Scientist: Which surface of the target does this antibody Fv cover?

Colleague: A largely acidic patch of strands and loops on a SpoVT-AbrB domain-containing protein from Acidilobus. The structures and binding effects here are all model predictions, so experiments might show something different.

Scientist: The target sequence is MSSGDEGKVDIGKMLSFIPPASTLYSKQSKIQEKRVKLIHDAAVEQGTLRISKKLATELGITDEAEIAVGGKIRLRLKAAIDESTDDDTSVWANPDEMREHGIADRSTVSVRSPK

The starting Fv is VH: EVQLVESGGGLVRPGRSLRLSCTVSGFEVSYSFISWVRQAPGKGLEWISFITGSGSGDTKEYAASVKGRFTISRDDSKNIAYLQMNSLKTEDTAVYYCTRVIKYRTADSSYAALDVWGQGTTVTVSS VL: DIQMTQSPSSLSASVGDRVTITCRTSQDISKSLAWYQQKPGKAPKLLIFDASKLRTGVPSRFSGSGSGTVFTLTISSLQPEDFAAYYCQQSKNNRLTFGQGTRLEIK

The two are predicted to dock like this:
Amino acid sequence: MSSGDEGKVDIGKMLSFIPPASTLYSKQSKIQEKRVKLIHDAAVEQGTLRISKKLATELGITDEAEIAVGGKIRLRLKAAIDESTDDDTSVWANPDEMREHGIADRSTVSVRSPK
Amino acid sequence: EVQLVESGGGLVRPGRSLRLSCTVSGFEVSYSFISWVRQAPGKGLEWISFITGSGSGDTKEYAASVKGRFTISRDDSKNIAYLQMNSLKTEDTAVYYCTRVIKYRTADSSYAALDVWGQGTTVTVSS
Amino acid sequence: DIQMTQSPSSLSASVGDRVTITCRTSQDISKSLAWYQQKPGKAPKLLIFDASKLRTGVPSRFSGSGSGTVFTLTISSLQPEDFAAYYCQQSKNNRLTFGQGTRLEIK
């Protein structure tokens, strides 16, 4: 199976039946993440991260995303995929929720798919 | 700043053609969803056409009232969207708005809304 | 096509009143509904999307509710700047159809 010709093209969820990644991590279970600017936006509900379709596709994000700051803070958030923006260097999150976790407006975070 | 400016409106006779332009600034039209909405004098809003961004396959949709007569398109290099209006009828007389579509998808819902509007350009189709 | 019907078509109200406008759809659209305000001679403005989510900068006296086929826009305490036309719009499919509008006038 050409996972890369490559690329590691996205193929339907049938590939999810591949054995546990810990035993065979050469082809299918690669975690990708990207450092982006997190913007406080009051229109984003608590528990949700708004993310461009371009960035979500790059990172394999569909239903949920995980953000990390400084190696200490990790939040698992529902994804709201924005199909109408080309900004793949930012993500948007609720101001009150971010302040509760000490995540400042316009700070740099890592974003990835959970798992 | 995000801005859309319509142009190309005017007075035309029935059966003729006219092309409207929507000049976009502050964002890339190639990744944007663009819609045209019209409003006849004294009437409500009528959605007429929609084009998706290149990341969504450049899909085009039309209202039944204009399908087959109107064509939406864009020129990514110029950051302009177009509405080609053929076989114009008097009932096409309206203010035509170009709009940016926000389109969001979650596990639970999918929706689109028109978050930025131009000021409109007037098309009058009259004998 | 999904038919969108607003009620009432027009109403008169006084500053301070609570106002409710209803949008009914011919098919289940889940929460794929938006509300717009339009003042005379101006382009419409987005107020609410996803049935109930307020656009940034819209006053909190505006609220939306509903799912499926019946939706409401409520203004809890009417202000002078709220006298305008209001439109609902569905987006369940790749068609962005509007209701016929509701004109809210000063009494």
């Amino acid at each position: 199976m050409s996972s890369g010709d490559e690329g590691k093209v996205d193929i339907g969820k049938m590939l999810s039946f591949i054995p546990p990644a810990s035993t065979l991590y050469s082809k299918q279970s690669k975690i990708q993440e990207k450092r982006v600017k997190l913007i406080h936006d009051a229109a984003v509900e608590q528990g949700t991260l708004r993310i461009s379709k371009k960035l979500a596709t790059e990172l394999g994000i569909t239903d949920e995303a995980e953000i990390a700051v400084g190696g200490k803070i990790r939040l698992r958030l529902k994804a709201a995929i924005d199909e109408s923006t080309d900004d793949d260097t930012s993500v948007w999150a609720n101001p009150d929720e971010m302040r509760e976790h000490g995540i400042a407006d316009r700070s740099t975070v890592s974003v990835r798919s959970p798992k | 700043e995000v801005q859309l400016v319509e142009s190309g409106g005017g007075l035309v006779r029935p059966g003729r053609s006219l092309r409207l332009s929507c000049t976009v600034s502050g964002f890339e039209v190639s990744y944007s969803f663009i819609s045209w909405v019209r409003q006849a004098p004294g009437k409500g809003l009528e959605w007429i056409s929609f084009i998706t961004g290149s990341g969504s396959g450049d899909t085009k949709e039309y209202a039944a009232s204009v399908k087959g007569r109107f064509t939406i398109s864009r020129d990514d290099s110029k950051n302009i969207a177009y509405l080609q209006m053929n076989s114009l009828k008097t009932e096409d007389t309206a203010v035509y708005y170009c709009t940016r579509v926000i389109k969001y998808r979650t596990a639970d819902s999918s929706y689109a809304a028109l978050d930025v509007w131009g000021q409109g350009t007037t098309v009058t189709v009259s004998s | 096509d999904i038919q969108m019907t607003q009620s009432p078509s027009s109403l008169s109200a006084s500053v301070g009143d609570r106002v409710t406008i209803t949008c009914r759809t011919s098919q289940d659209i889940s929460k794929s509904l938006a509300w717009y305000q339009q003042k005379p001679g101006k382009a419409p403005k987005l107020l609410i999307f996803d049935a109930s989510k307020l656009r940034t900068g819209v006053p909190s006296r505006f609220s939306g509710s509903g799912s499926g086929t019946v939706f409401t826009l409520t203004i809890s305490s009417l202000q002078p700047e709220d006298f305008a036309a209001y439109y609902c719009q569905q987006s369940k499919n790749n068609r962005l159809t509007f209701g016929q509008g509701t004109r809210l006038e000063i009494k």

Numbering is sequential along each chain, and residues without a VH or VL label are the target's. The first candidate is VH Tyr31Lys + Val101Arg + Ile102Gly + Lys103Phe. What do the original residues touch?

Colleague: VH Tyr31 in CDR-H1 rests on Asp86. In CDR-H3, VH Val101 and Ile102 graze Ser84, and VH Lys103 salt-bridges Glu83. The result is a predicted loss. The pose shifts, and VH Phe103 keeps the backbone hydrogen bonds but cannot pair with Glu83's charge, which may contribute.

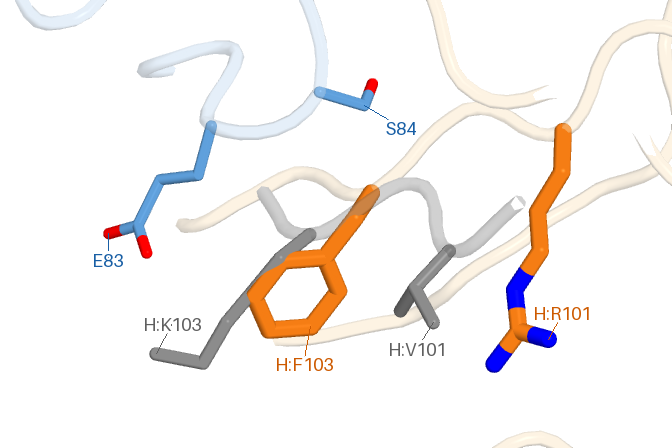
VH Lys103Phe and Val101Arg near Glu83 and Ser84, with old side chains gray, new ones orange and target residues blue. Dashes in these pictures mark polar contacts in a single prediction; some don't hold up in repeat predictions, and the text doesn't count them.

Scientist: What about VH Ser32Thr + Phe33Tyr + Ser56Arg + Arg105Ser?

Colleague: VH Ser32 skims Ser84, VH Phe33 lies against Glu83, and VH Ser56 in CDR-H2 brushes Lys53 and Glu83. VH Arg105 salt-bridges Glu83 and pairs backbones with Ile81. This candidate is far inferior by the score. In a shifted pose, VH Arg56 reaches Glu83, but VH Ser105 offers that acid only a neutral hydrogen bond, plausibly a poor substitute.

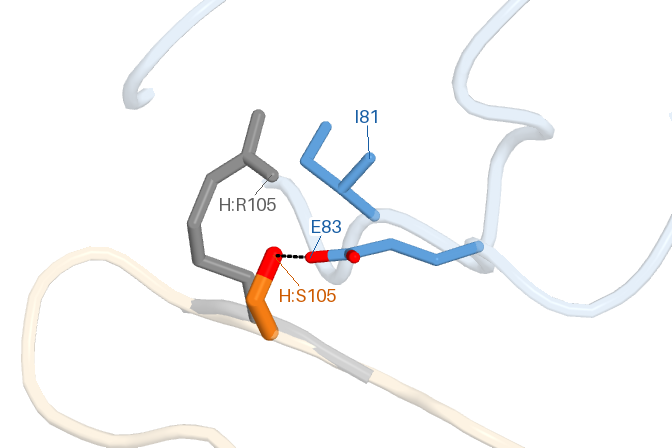
VH Arg105Ser beside Ile81 and Glu83.

Scientist: And VH Tyr31Arg + Phe33Glu + Tyr104Asp + Arg105Lys?

Colleague: Besides the Asp86, Glu83 and Ile81 contacts, this involves VH Tyr104, which lies against Arg50 and Asp82 and hydrogen-bonds to Arg50. The predicted loss is large. No reliable binding arrangement emerges, so I can only suspect that acids replacing aromatic rings clash with Asp82 and Glu83.

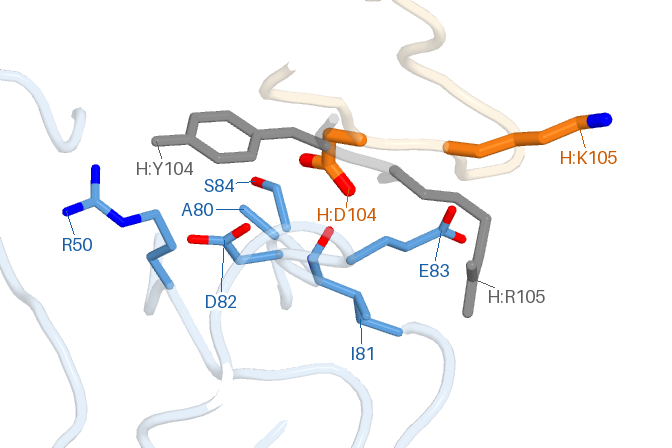
VH Tyr104Asp and Arg105Lys laid onto the earlier pose, near Arg50, Asp82 and Glu83.

Scientist: How does VH Ser56Asp + Arg105Lys fare?

Colleague: VH Ser56 is peripheral, while VH Arg105 engages Ile81 and Glu83. The pair is predicted to bind more weakly. The pose moves, and VH Lys105 touches Glu83 without a salt bridge, so positive charge alone seems insufficient. VH Asp56 near Glu83 could also hurt.

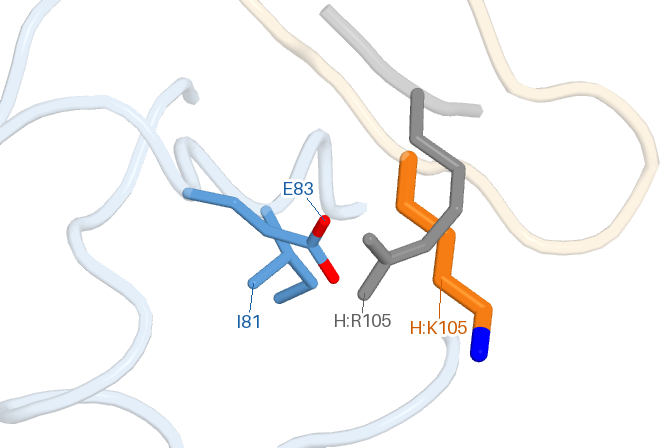
VH Arg105Lys with Ile81 and Glu83.

Scientist: Suppose we take just VH Ser32Thr + Phe33Tyr?

Colleague: The originals graze Ser84 and rest on Glu83, respectively. This is inferior by the score. Both replacements hydrogen-bond to target backbone, and VH Asp108 gains a salt bridge with Lys78, but VH Arg105 stops packing against Ile81. Extra polar contacts may not repay the cost of displacing water.

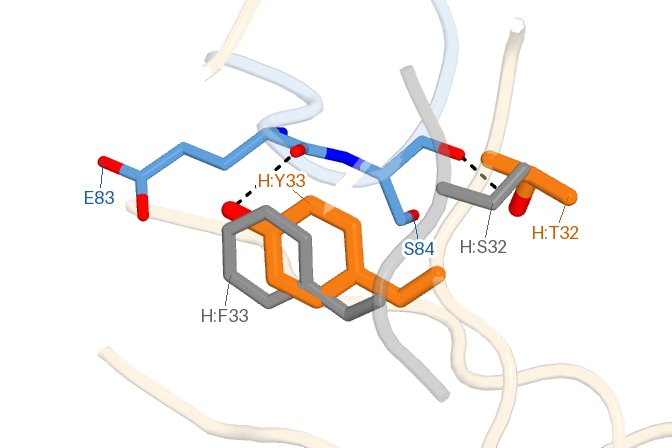
VH Phe33Tyr and Ser32Thr beside Glu83 and Ser84.

Scientist: What does VH Val101His do alone?

Colleague: The valine only skims Ser84. Replacing it brings a large predicted loss. The histidine hardly touches the target either, and the shifted pose even adds contacts elsewhere, so contacts don't explain this. Perhaps the valine helps shape CDR-H3.

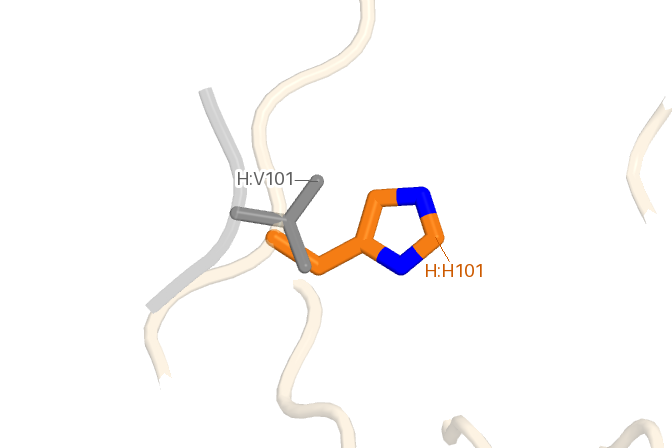
VH Val101His, with the old binder laid onto the new pose and no target residue close enough to draw.

Scientist: Next is VH Tyr31His + Tyr104Phe.

Colleague: VH Tyr31 covers Asp86, and VH Tyr104 contacts Arg50 and Asp82. The candidate is predicted to bind much more weakly. The pose shifts, and VH His31 makes backbone hydrogen bonds with Thr85 and Asp86. VH Phe104 keeps its packing but loses the hydrogen bond to Arg50, though I cannot separate the two mutations' effects.

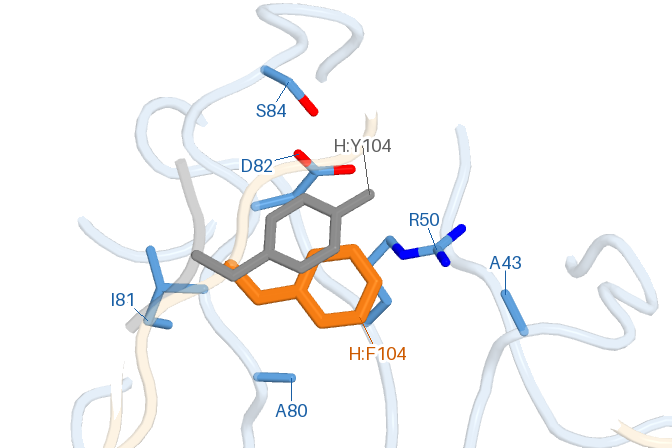
VH Tyr104Phe near Arg50, Ala80 and Asp82.

Scientist: And VH Glu28Tyr + Ser56Tyr?

Colleague: Both positions sit at the rim, VH Glu28 near Asp86 and VH Ser56 near Lys53 and Glu83. By the score, this is far inferior. VH Tyr28 finds no stable partner, while VH Tyr56 leans on Glu83 and hydrogen-bonds to Thr85's backbone. Its bulk may drive the accompanying shift in pose.

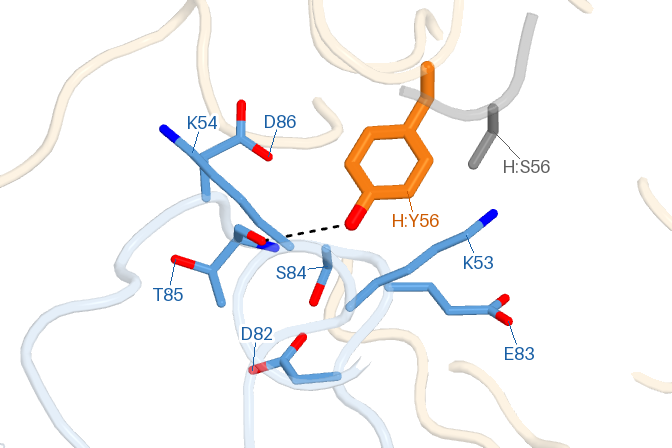
VH Ser56Tyr among Lys53, Glu83 and Thr85.

Scientist: What about VH Tyr104Ile + VL Thr56Leu?

Colleague: The tyrosine contacts Arg50 and Asp82, and VL Thr56 in CDR-L2 brushes Asp41 and Ala43. This is a predicted gain and becomes the current lead. In a shifted pose, VH Ile104 packs against Ala80 as well as Arg50 and Asp82, and VL Leu56 meets Ala42. Better nonpolar fit may be responsible, and the tyrosine's hydrogen bond appears dispensable.

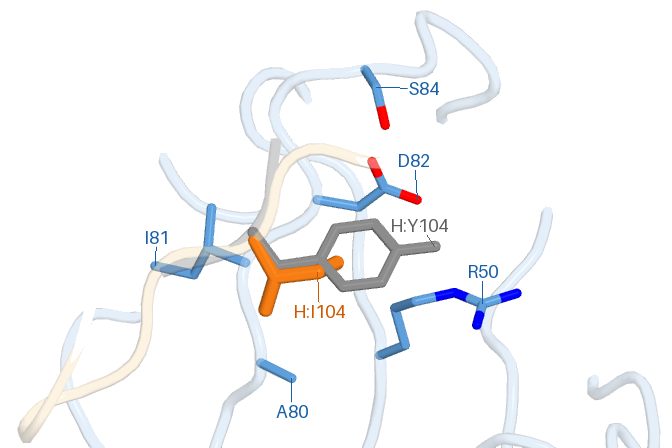
VH Tyr104Ile against Arg50, Ala80 and Asp82.

Scientist: From that lead, what does VH Thr106Gly do?

Colleague: The threonine rests on Lys78 and Ala80. Without it, the Fv is predicted to bind far more weakly. There is no dependable pose to inspect, but glycine probably both removes that packing and loosens the loop.

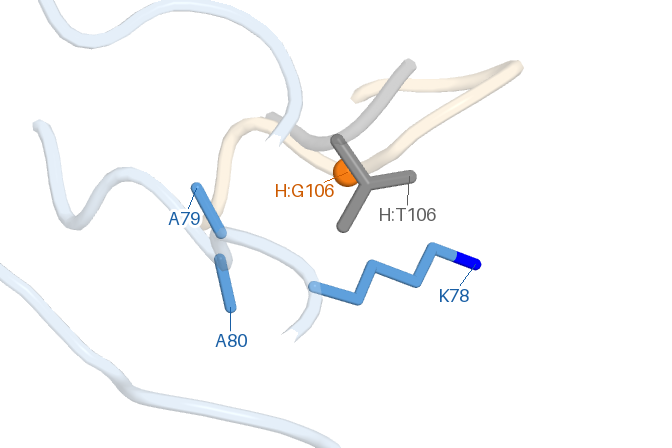
VH Thr106Gly laid onto the earlier pose, beside Lys78, Ala79 and Ala80.

Scientist: And VH Tyr31Asp + Phe33Trp + Thr106Met + VL Leu56Thr?

Colleague: In the current lead, VH Tyr31 contacts Asp86, VH Phe33 covers Glu83 and Ser84, VH Thr106 touches Lys78 and Ala80, and VL Leu56 meets Ala42. The combination is superior by the score and is carried forward. VH Trp33 sits on Ser84, and VH Met106 retains the threonine's partners. The restored VL Thr56 hydrogen-bonds to Asn94 and Ala42's backbone and touches Pro95. These contacts may offset putting VH Asp31 beside the like-charged Asp86, but no single mutation can take the credit.

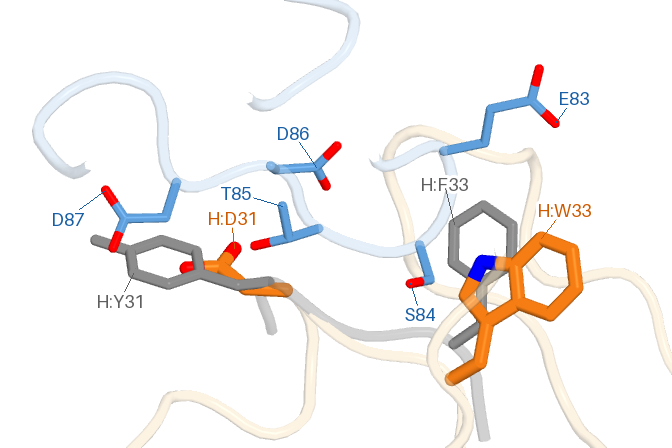
VH Tyr31Asp and Phe33Trp near Glu83, Ser84 and Asp86.

Scientist: How about VH Arg105Lys + VL Arg55Asn?

Colleague: VH Arg105 still holds Ile81 and Glu83, and VL Arg55 lies against Ala42. Against the current lead, this is a predicted loss. VH Lys105 makes no salt bridge, VL Asn55 merely grazes Ala43, and VL Thr56 loses its backbone bond to Ala42. Either site could be responsible.

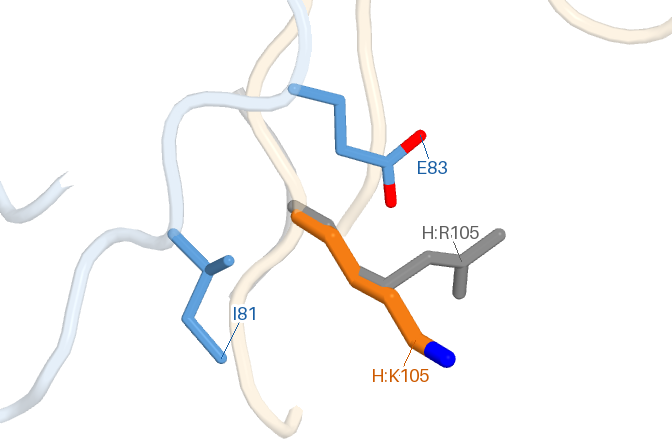
VH Arg105Lys next to Ile81 and Glu83.

Scientist: And VH Ser30Glu + Arg105Ser?

Colleague: VH Ser30 skims Asp86, and VH Arg105 pairs with Glu83 and Ile81's backbone. The candidate ranks far inferior by the score. VH Ser105 keeps the backbone bond but trades the salt bridge for a hydrogen bond, the likely cost. VH Glu30 also brings negative charge toward Asp86.

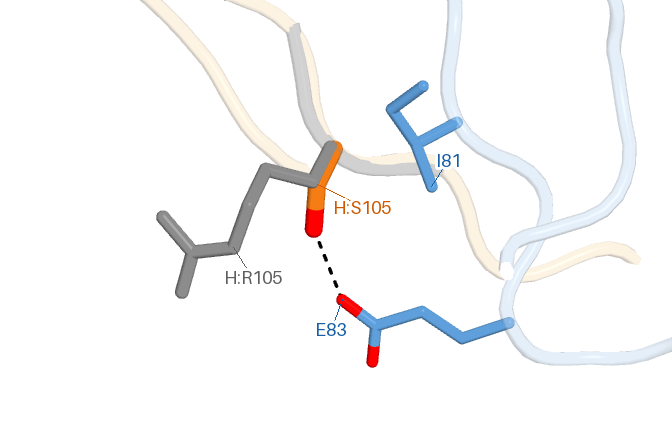
VH Arg105Ser facing Ile81 and Glu83.

Scientist: What does VH Ala113Leu do?

Colleague: This CDR-H3 alanine has no consistent target contact. The mutant is predicted to bind more tightly and becomes the current lead. Leucine reaches Ala43, and VH Ile102 now packs against Arg50, although VH Asp31 loses its backbone bond to Asp86. The longer nonpolar side chain probably fills unused space.

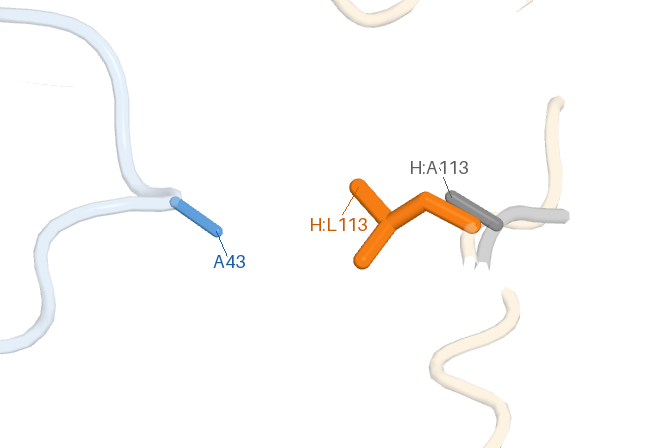
VH Ala113Leu beside Ala43.

Scientist: Which design is best overall?

Colleague: That one, a large predicted gain over the start, with a confidently modelled interface. It carries VH Tyr31Asp + Phe33Trp + Tyr104Ile + Thr106Met + Ala113Leu, and VL is back to its starting sequence.

The full sequence is VH: EVQLVESGGGLVRPGRSLRLSCTVSGFEVSDSWISWVRQAPGKGLEWISFITGSGSGDTKEYAASVKGRFTISRDDSKNIAYLQMNSLKTEDTAVYYCTRVIKIRMADSSYALLDVWGQGTTVTVSS VL: DIQMTQSPSSLSASVGDRVTITCRTSQDISKSLAWYQQKPGKAPKLLIFDASKLRTGVPSRFSGSGSGTVFTLTISSLQPEDFAAYYCQQSKNNRLTFGQGTRLEIK

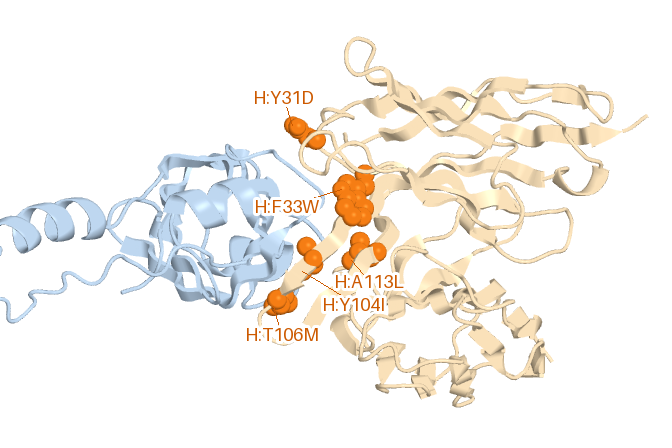
The final complex, with the target pale blue, the binder pale orange and side chains that differ from the start as orange spheres.

Scientist: So what does this target want from a binder?

Colleague: The predictions favor a CDR-H3 that pairs backbones with Ile81 and Glu83, with VH Lys103 and Arg105 salt-bridging Glu83. Every candidate replacing either loses ground, though always alongside other mutations. Around that core, they favor nonpolar packing: VH Ile104 on Arg50, Ala80 and Asp82, VH Met106 on Lys78 and Ala80, VH Trp33 on Ser84, and VH Leu113 on Ala43. CDR-L2 covers the adjoining loop, with VL Lys53 pairing with Glu45 and VL Arg55 and Thr56 against Ala42.

They argue against glycine at VH 106, histidine at VH 101 and, less directly, lysine or serine at VH 105 and bulky or charged replacements at VH 56. Extra hydrogen bonds alone are no assurance of a predicted gain.